# Mutational analysis of a minibinder against an Actinomyces DUF559 protein

The starting design is a 63-residue minibinder with two helices, modelled against a DUF559 domain-containing protein from Actinomyces.

Target sequence: MLIAFMRCVEPLDALIALDAALRGGMIAKEMHARLRGNRNGQLRQLLNRANPKARSPLETIARYELEEAGATPEAGAELPIGELDLLLGRLDIETDGHEFHSQRADWEHDRHRDQWLIAHGYTPLRLTARQVLAHQTVELVRPVAQRLGWWPDCASRP

Starting design: SDDEEILEFLEFVYPIRKELVELEYKEGVINDKQFKRNKKELKKAYKVIERLRRKVEEERRRQ

Folding the sequences together gives this model.
């Protein structure tokens, strides 16, 4: 029974759920204890990668794929203009969660936020929901991060 | 119990996965055939969840 069910829950899908559970108020320590047992070993390992600051499944997808490619993005960095999605050096990687609730005011806020970031030495890079769902995050982020010197191979060189 | 913990997690996973499948279809990431296949897999997963609910309820009655 449960083995067949585990085939229906990919690691990424599980991580999305774990991020959401932590953001919803579940305590990581209690969740880790609840996931004991051989059947839950993979889920416990994913819990170690879970982050309560992920505000949408799109952010979790992007973070997971960057980590699988060897990057270590910081989730939820707080700046005066608000909380960032993912930060790699000074590259701000934003997943477009606004496509769930896109409005004119949201568009203008995003432009103002980008302007502030650029003025303060950050490089904003906005991914669309389609790009993230099509698993294009690394393809889009790595060339920019490499050019700016914030991809791990460049960052790890003396 | 392990079964209760697994059920609680799956109750959380299912609606998120369902919403993602619908968003993937809306955004054109998956076609009609893939959407129907994914919806069938969601139905299978729901039946497994229902079966586990009954098992957990029976375990609680024995305690």
């Amino acid at each position: 029974m449960l083995i067949a069910f585990m085939r229906c829950v990919e690691p990424l899908d599980a991580l999305i759920a774990l991020d959401a559970a932590l953001r919803g108020g579940m305590i990581a320590k209690e969740m880790h204890a609840r996931l004991r047992g051989n059947r839950n070993g993979q889920l416990r390992q994913l819990l170690n990668r879970a982050n309560p600051k992920a505000r949408s499944p799109l952010e979790t997808i992007a973070r997971y794929e960057l980590e699988e490619a060897g990057a270590t993005p910081e989730a939820g960095a707080e700046l005066p203009i608000g909380e960032l999605d993912l930060l790699l050096g000074r590259l701000d990687i934003e997943t477009d969660g606004h496509e769930f609730h896109s409005q004119r005011a949201d568009w203008e806020h995003d432009r103002h936020r980008d302007q502030w970031l650029i003025a303060h030495g950050y490089t904003p890079l906005r991914l669309t929901a389609r790009q993230v769902l099509a698993h294009q995050t690394v393809e889009l982020v790595r060339p920019v991060a490499q050019r700016l010197g914030w991809w791990p191979d460049c960052a790890s060189r003396p | 119990s392990d079964d209760e913990e697994i059920l609680e997690f799956l109750e959380f996973v299912y609606p998120i996965r369902k919403e993602l499948v619908e968003l993937e279809y809306k955004e054109g990431v998956i076609n009609d055939k893939q959407f129907k296949r994914n919806k069938k897999e969601l139905k299978k997963a729901y039946k497994v969840i229902e079966r586990l609910r009954r098992k957990v309820e029976e375990e609680r009655r024995r305690q």

Helix 1 supplies most of the interface. Binder Phe9, Phe12 and Val13 cover a nonpolar surface around target Ala17, while Glu5 and Arg17 meet target Arg34 and Asp13, respectively. Farther along, binder Leu23, Glu24, Glu27 and Val29 gather around target Leu133. Helix 2 reaches target Met1 and Phe5 through Val48.

All structures and effects described here, favorable, unfavorable or neutral, are computed estimates rather than measurements. Each mutant is compared with the template, the best design so far, and mutations always refer to the binder.

## Around target Leu133 and Pro57

L23I alters a leucine that rests against target Leu133. Predicted binding is reduced, and the mutant cannot be placed reliably. Branching closer to the backbone may fit poorly here, but there is no dependable model to confirm this.

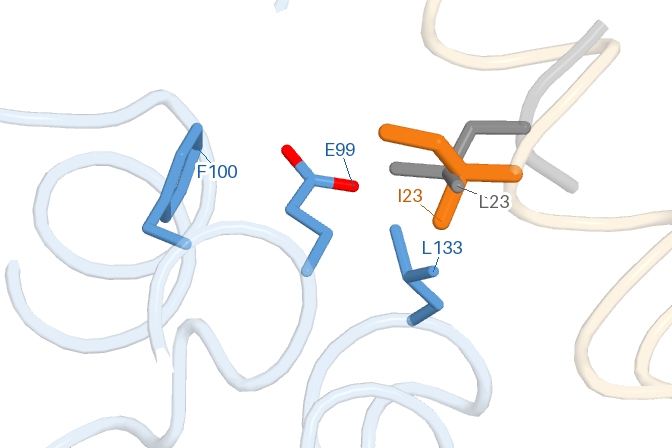
L23I near target Glu99, Phe100 and Leu133, with the old side chain in gray, the new one in orange and target residues in blue. Each close-up shows one of several predicted models, with close polar atoms joined by dashes; the discussion ignores those that don't recur across predictions.

In L20F/E27M, the original leucine touches target Pro57. The glutamate contacts target Ala129, Arg130 and Leu133, shares a backbone hydrogen bond with Arg130, and lies near the like-charged target Glu99. The pair is predicted to be severely damaging. The binding mode is again uncertain, and neither mutation can be singled out.

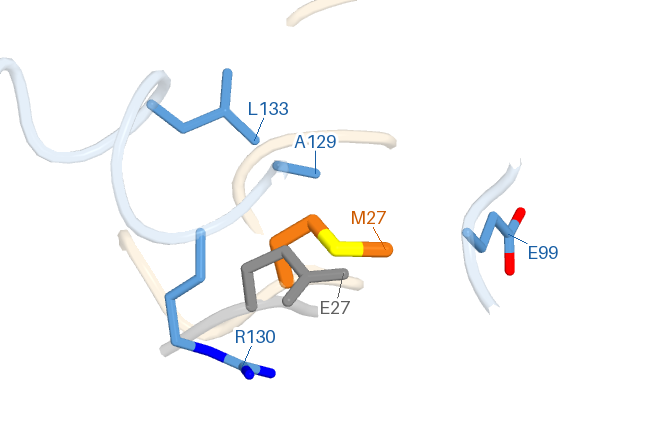
E27M near target Glu99, Ala129, Arg130 and Leu133.

## The target's Met26 and Arg130 surfaces

E5F replaces a glutamate lying against target Arg34. Predicted binding is improved, and this mutant becomes the template. The ring keeps Arg34 and adds target Met26 and Met31, probably covering nonpolar surface that a carboxylate suits poorly.

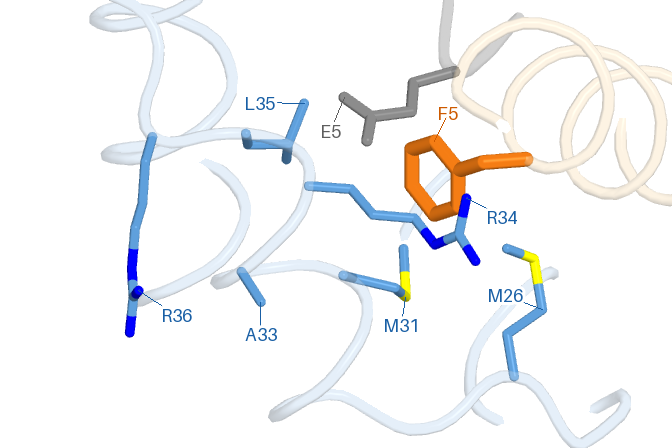
E5F with target Met26, Met31, Arg34 and Leu35.

F9W/E27W enlarges both Phe9, which sits among target Ala17, Leu18, Ala21, Met26 and Met31, and Glu27, beside target Arg130 and Leu133. The combination is predicted to be damaging. Trp9 adds target Leu2, but binder Phe5 loses Met26, and Trp27 retains only a contact with Arg130, without the hydrogen bond. Crowding at either site could be responsible.

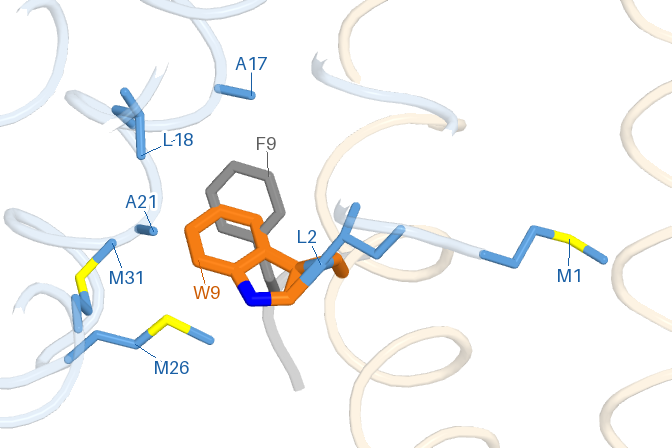
F9W among target Leu2, Ala17, Leu18, Ala21, Met26 and Met31.

F5W expands the ring that touches target Met26, Met31 and Arg34. Predicted binding is essentially unchanged, so the template keeps Phe5. Tryptophan also reaches target Leu2, while binder Lys26 loses a salt bridge to target Glu99. The extra bulk apparently offers no net benefit.

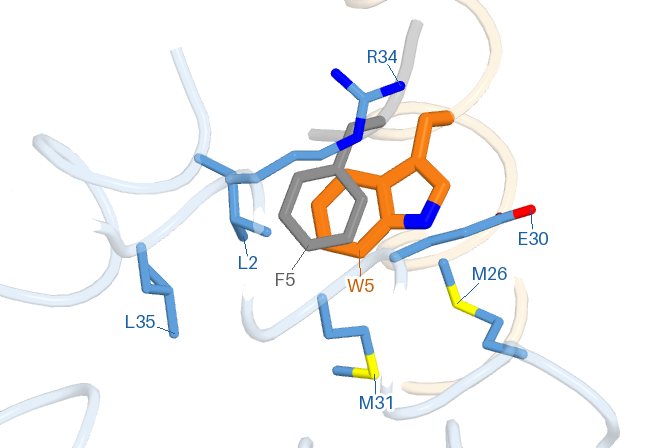
F5W with target Leu2, Met26, Met31 and Arg34.

E8M/E24V removes two glutamates, which in the template touch target Met26 and Leu133, respectively. Here predicted binding is reduced. Both replacements keep the same partners, so the contacts leave the result unexplained.

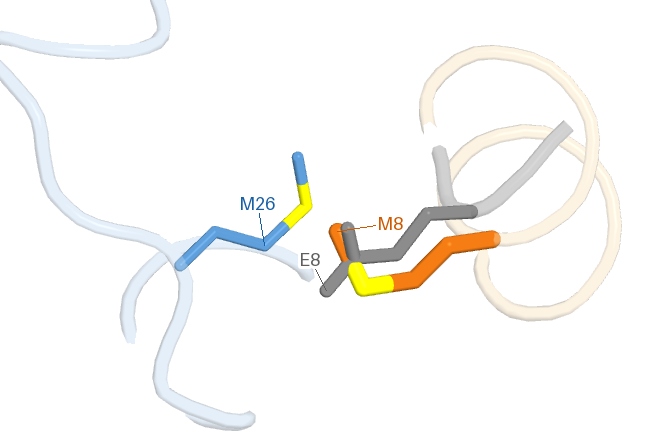
E8M beside target Met26.

E27V puts a small nonpolar residue in place of the glutamate at target Arg130 and Leu133. It is predicted to be tolerated, but is not carried forward. Valine touches Arg130 but gives up Leu133 and the hydrogen bond, while binder Phe5 gains target Leu2 and binder Val29 gains target Ala134. The glutamate thus seems dispensable.

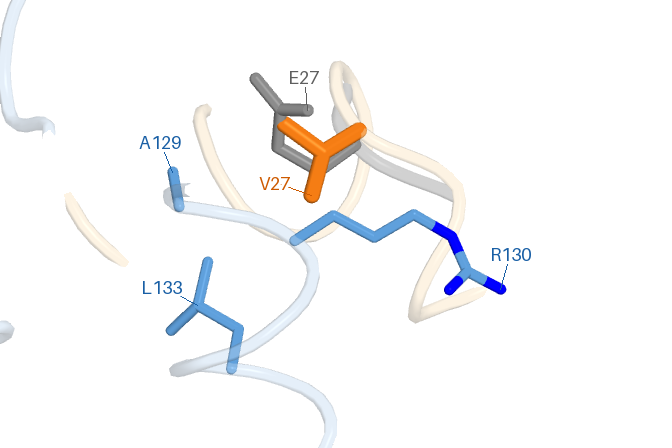
E27V near target Ala129, Arg130 and Leu133.

## The middle of helix 1

F12Y/E19W changes a phenylalanine lying over target Ala21, Gly24 and Met26, and a glutamate with no consistent partner. The double mutant is predicted to be advantageous and becomes the template. Tyr12 adds target Ala20 and a hydrogen bond to the Gly24 backbone, while Trp19 meets target Pro57. Both a polar anchor and a ring against proline are plausible gains, though their shares are unknown.

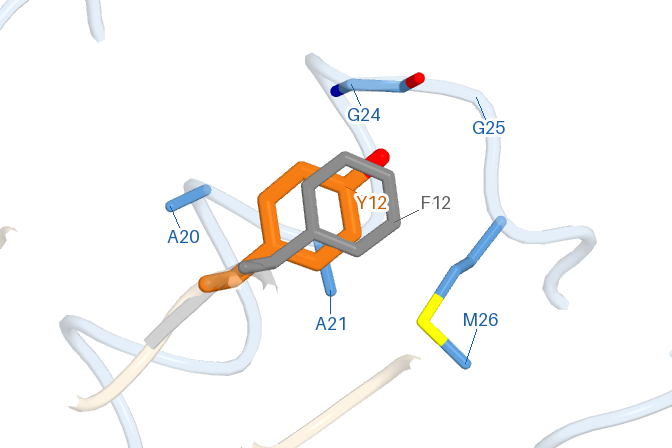
F12Y with target Ala20, Ala21, Gly24 and Met26.

I16N makes a polar residue of the isoleucine touching target Ala20 and Pro57. Predicted binding is improved, and Asn16 is retained. It contacts target Ile16 and Pro57; binder Trp19 gains target Leu58 and binder Leu10 gains target Leu2, although binder Ile6 loses target Met1. No new hydrogen bond appears, so the benefit may come from the helix settling differently.

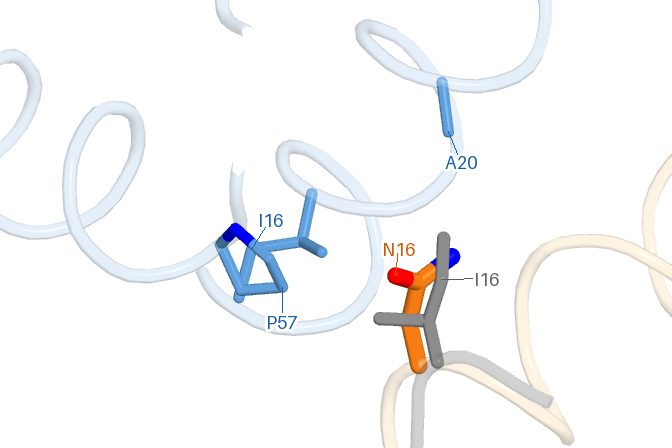
I16N with target Ile16, Ala20 and Pro57.

## The flanks of the interface and helix 2

F5E/E8A removes the ring against target Met26, Met31 and Arg34, along with a glutamate touching Met26. These mutations are predicted to be damaging. Glu5 forms a salt bridge with Arg34, but neither position now reaches the methionines, and binder Leu10 loses target Leu2. As with E5F, nonpolar coverage appears to be worth more than a charge pair.

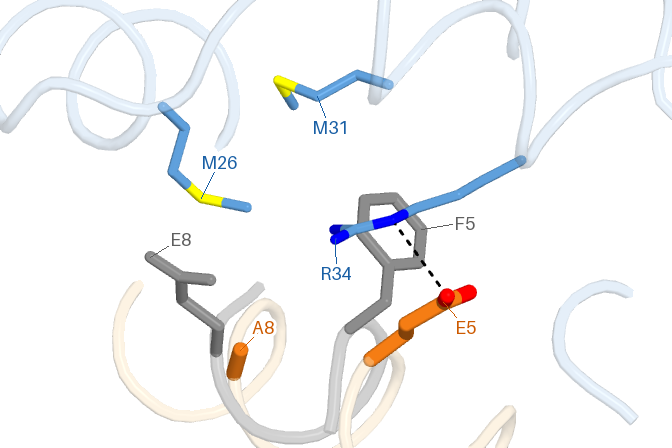
F5E/E8A near target Met26, Met31 and Arg34.

L10M/E27D alters a leucine on target Leu2 and Phe5 and shortens the glutamate next to target Ala129 and Arg130. Predicted binding is reduced. Met10 trades Leu2 for target Met6, Asp27 makes only a backbone hydrogen bond with Arg130, and binder Leu23 exchanges target Leu58 for His98. Which shift matters is unclear.

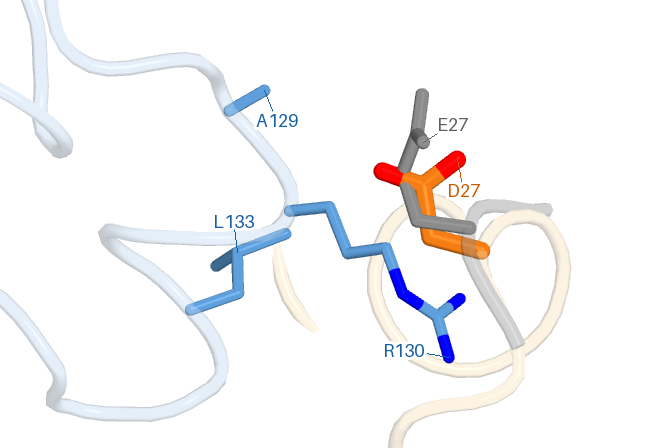
E27D near target Ala129, Arg130 and Leu133.

In W19K/L52Y, the outgoing tryptophan covers target Pro57 and Leu58, and the helix 2 leucine touches target Leu2. The mutant shows reduced predicted binding. Neither new residue holds a lasting contact, so lost nonpolar packing at one or both sites is the likely cause.

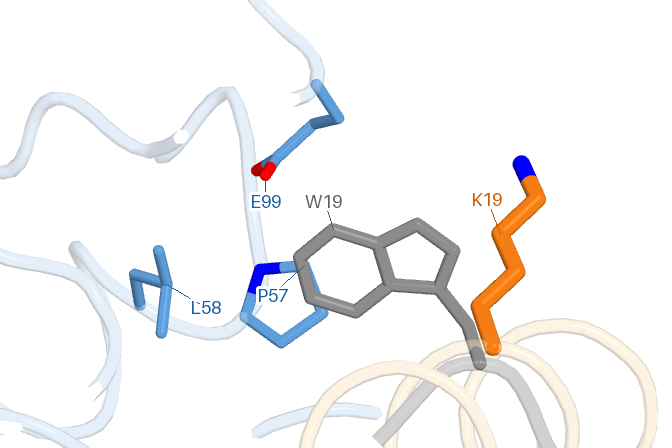
W19K near target Pro57, Leu58 and Glu99.

I6A/R51A trims an isoleucine touching target Leu2 and Met6, and an arginine without a regular partner. Predicted binding is improved, making this the template. Ala6 keeps Met6, Ala51 has no stable contact, and binder Leu10 loses Leu2, but binder Phe5 now also reaches target Met6 and Leu35. Less bulk may let that ring sit deeper.

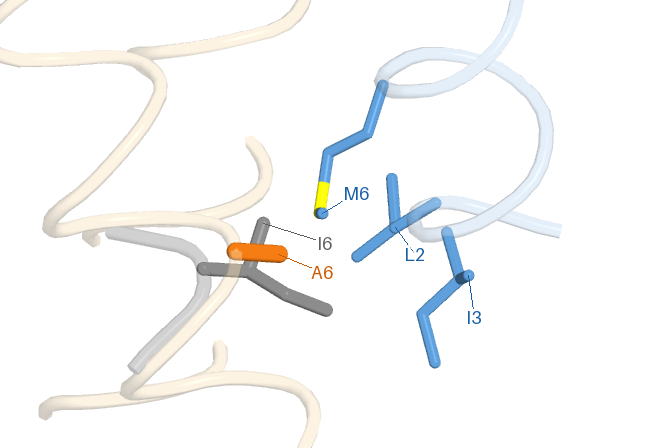
I6A with target Leu2, Ile3 and Met6.

E8V/A45L changes the glutamate at target Met26 and an alanine that only grazes target Phe5. The pair is predicted to be advantageous, and both mutations are kept. Val8 stays against Met26 and Leu45 packs against Phe5, while binder Ala6, Phe9 and Leu20 gain target Ile3, Val9 and Ile61, respectively. Leucine may fill a gap under helix 2, although neither mutation is tested alone.

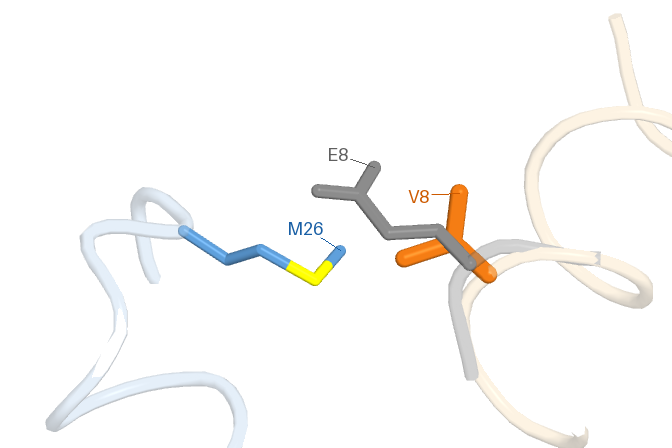
E8V beside target Met26.

F5L/E27K shrinks the ring now touching target Met6, Met26, Met31, Arg34 and Leu35, and reverses the charge beside target Arg130. Predicted binding is reduced. Leu5 keeps only Arg34, and Lys27 only the backbone hydrogen bond. Binder Ser1 gains a backbone hydrogen bond with Arg34, but binder Ala6, Asn16 and Ala51 each lose a partner. Vacating the methionine pocket probably contributes, as may placing lysine next to arginine.

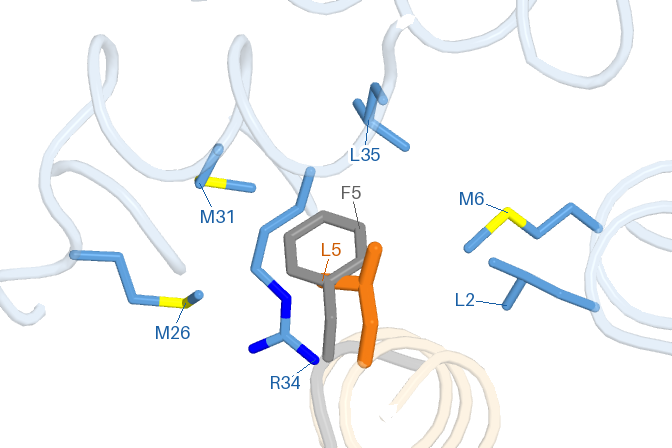
F5L with target Met6, Met26, Met31, Arg34 and Leu35.

E24P/A51L replaces a glutamate on target Leu133 and an alanine that by now touches target Leu2. It is predicted to be highly damaging. Pro24 still meets Leu133, but Leu51 only brushes Leu2, and binder Asn16, Leu23 and Glu27 lose contacts with target Pro57, Leu58 and Arg130, respectively. Proline lacks the amide hydrogen needed within a helix and may distort helix 1, though Leu51 could share the blame.

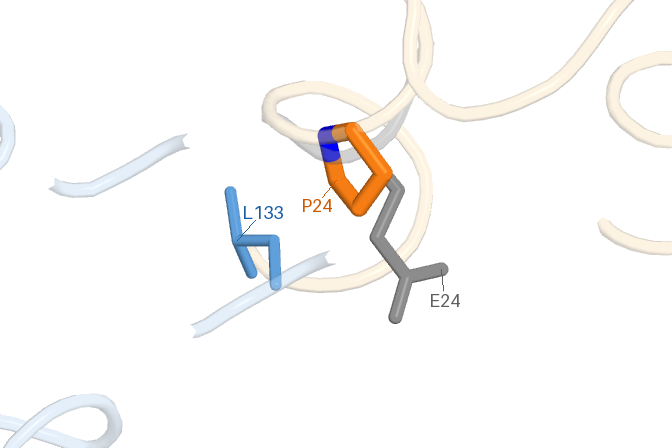
E24P beside target Leu133.

## Final design

The best design carries E5F/I6A/E8V/F12Y/I16N/E19W/A45L/R51A. Its predicted binding is greatly improved over the start, and its interface is modelled with confidence.

Final sequence: SDDEFALVFLEYVYPNRKWLVELEYKEGVINDKQFKRNKKELKKLYKVIEALRRKVEEERRRQ

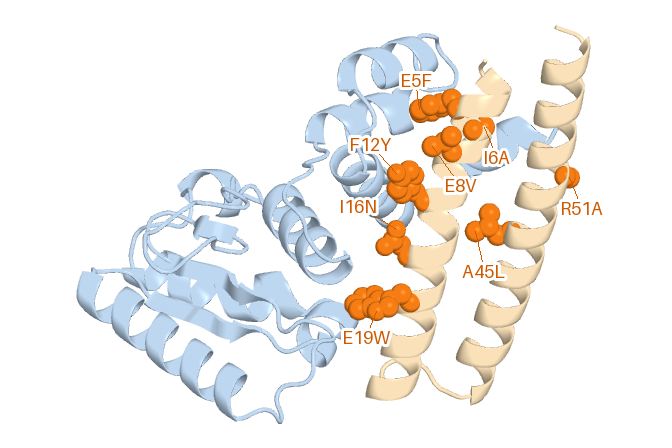
The final complex, with the target in pale blue, the binder in pale orange and side chains that differ from the start as orange spheres.

## What the target favors

The predictions favor a row of aromatic residues along helix 1: phenylalanine (or tryptophan) at position 5 against target Met26 and Met31, Phe9 by target Ala17 and Leu18, Tyr12 over target Ala20 and Ala21, and Trp19 on target Pro57 and Leu58. Between these, asparagine is preferred to isoleucine at 16, and the best design has alanine at 6 and valine at 8.

Nonpolar side chains complete the interface, with binder Leu20 at target Pro57, Leu23 at target Leu133, Leu45 and Val48 at target Phe5, and Ala51 and Leu52 at target Leu2. At the edges, binder Asp2 and Arg17 form salt bridges with target Arg34 and Asp13, and position 27 accepts glutamate or valine.

The models disfavor glutamate at 5 and isoleucine at 23. On the weaker evidence of double mutants, they also argue against leucine at 5, larger rings at 9 or 20, lysine at 19, tyrosine at 52 and especially proline at 24.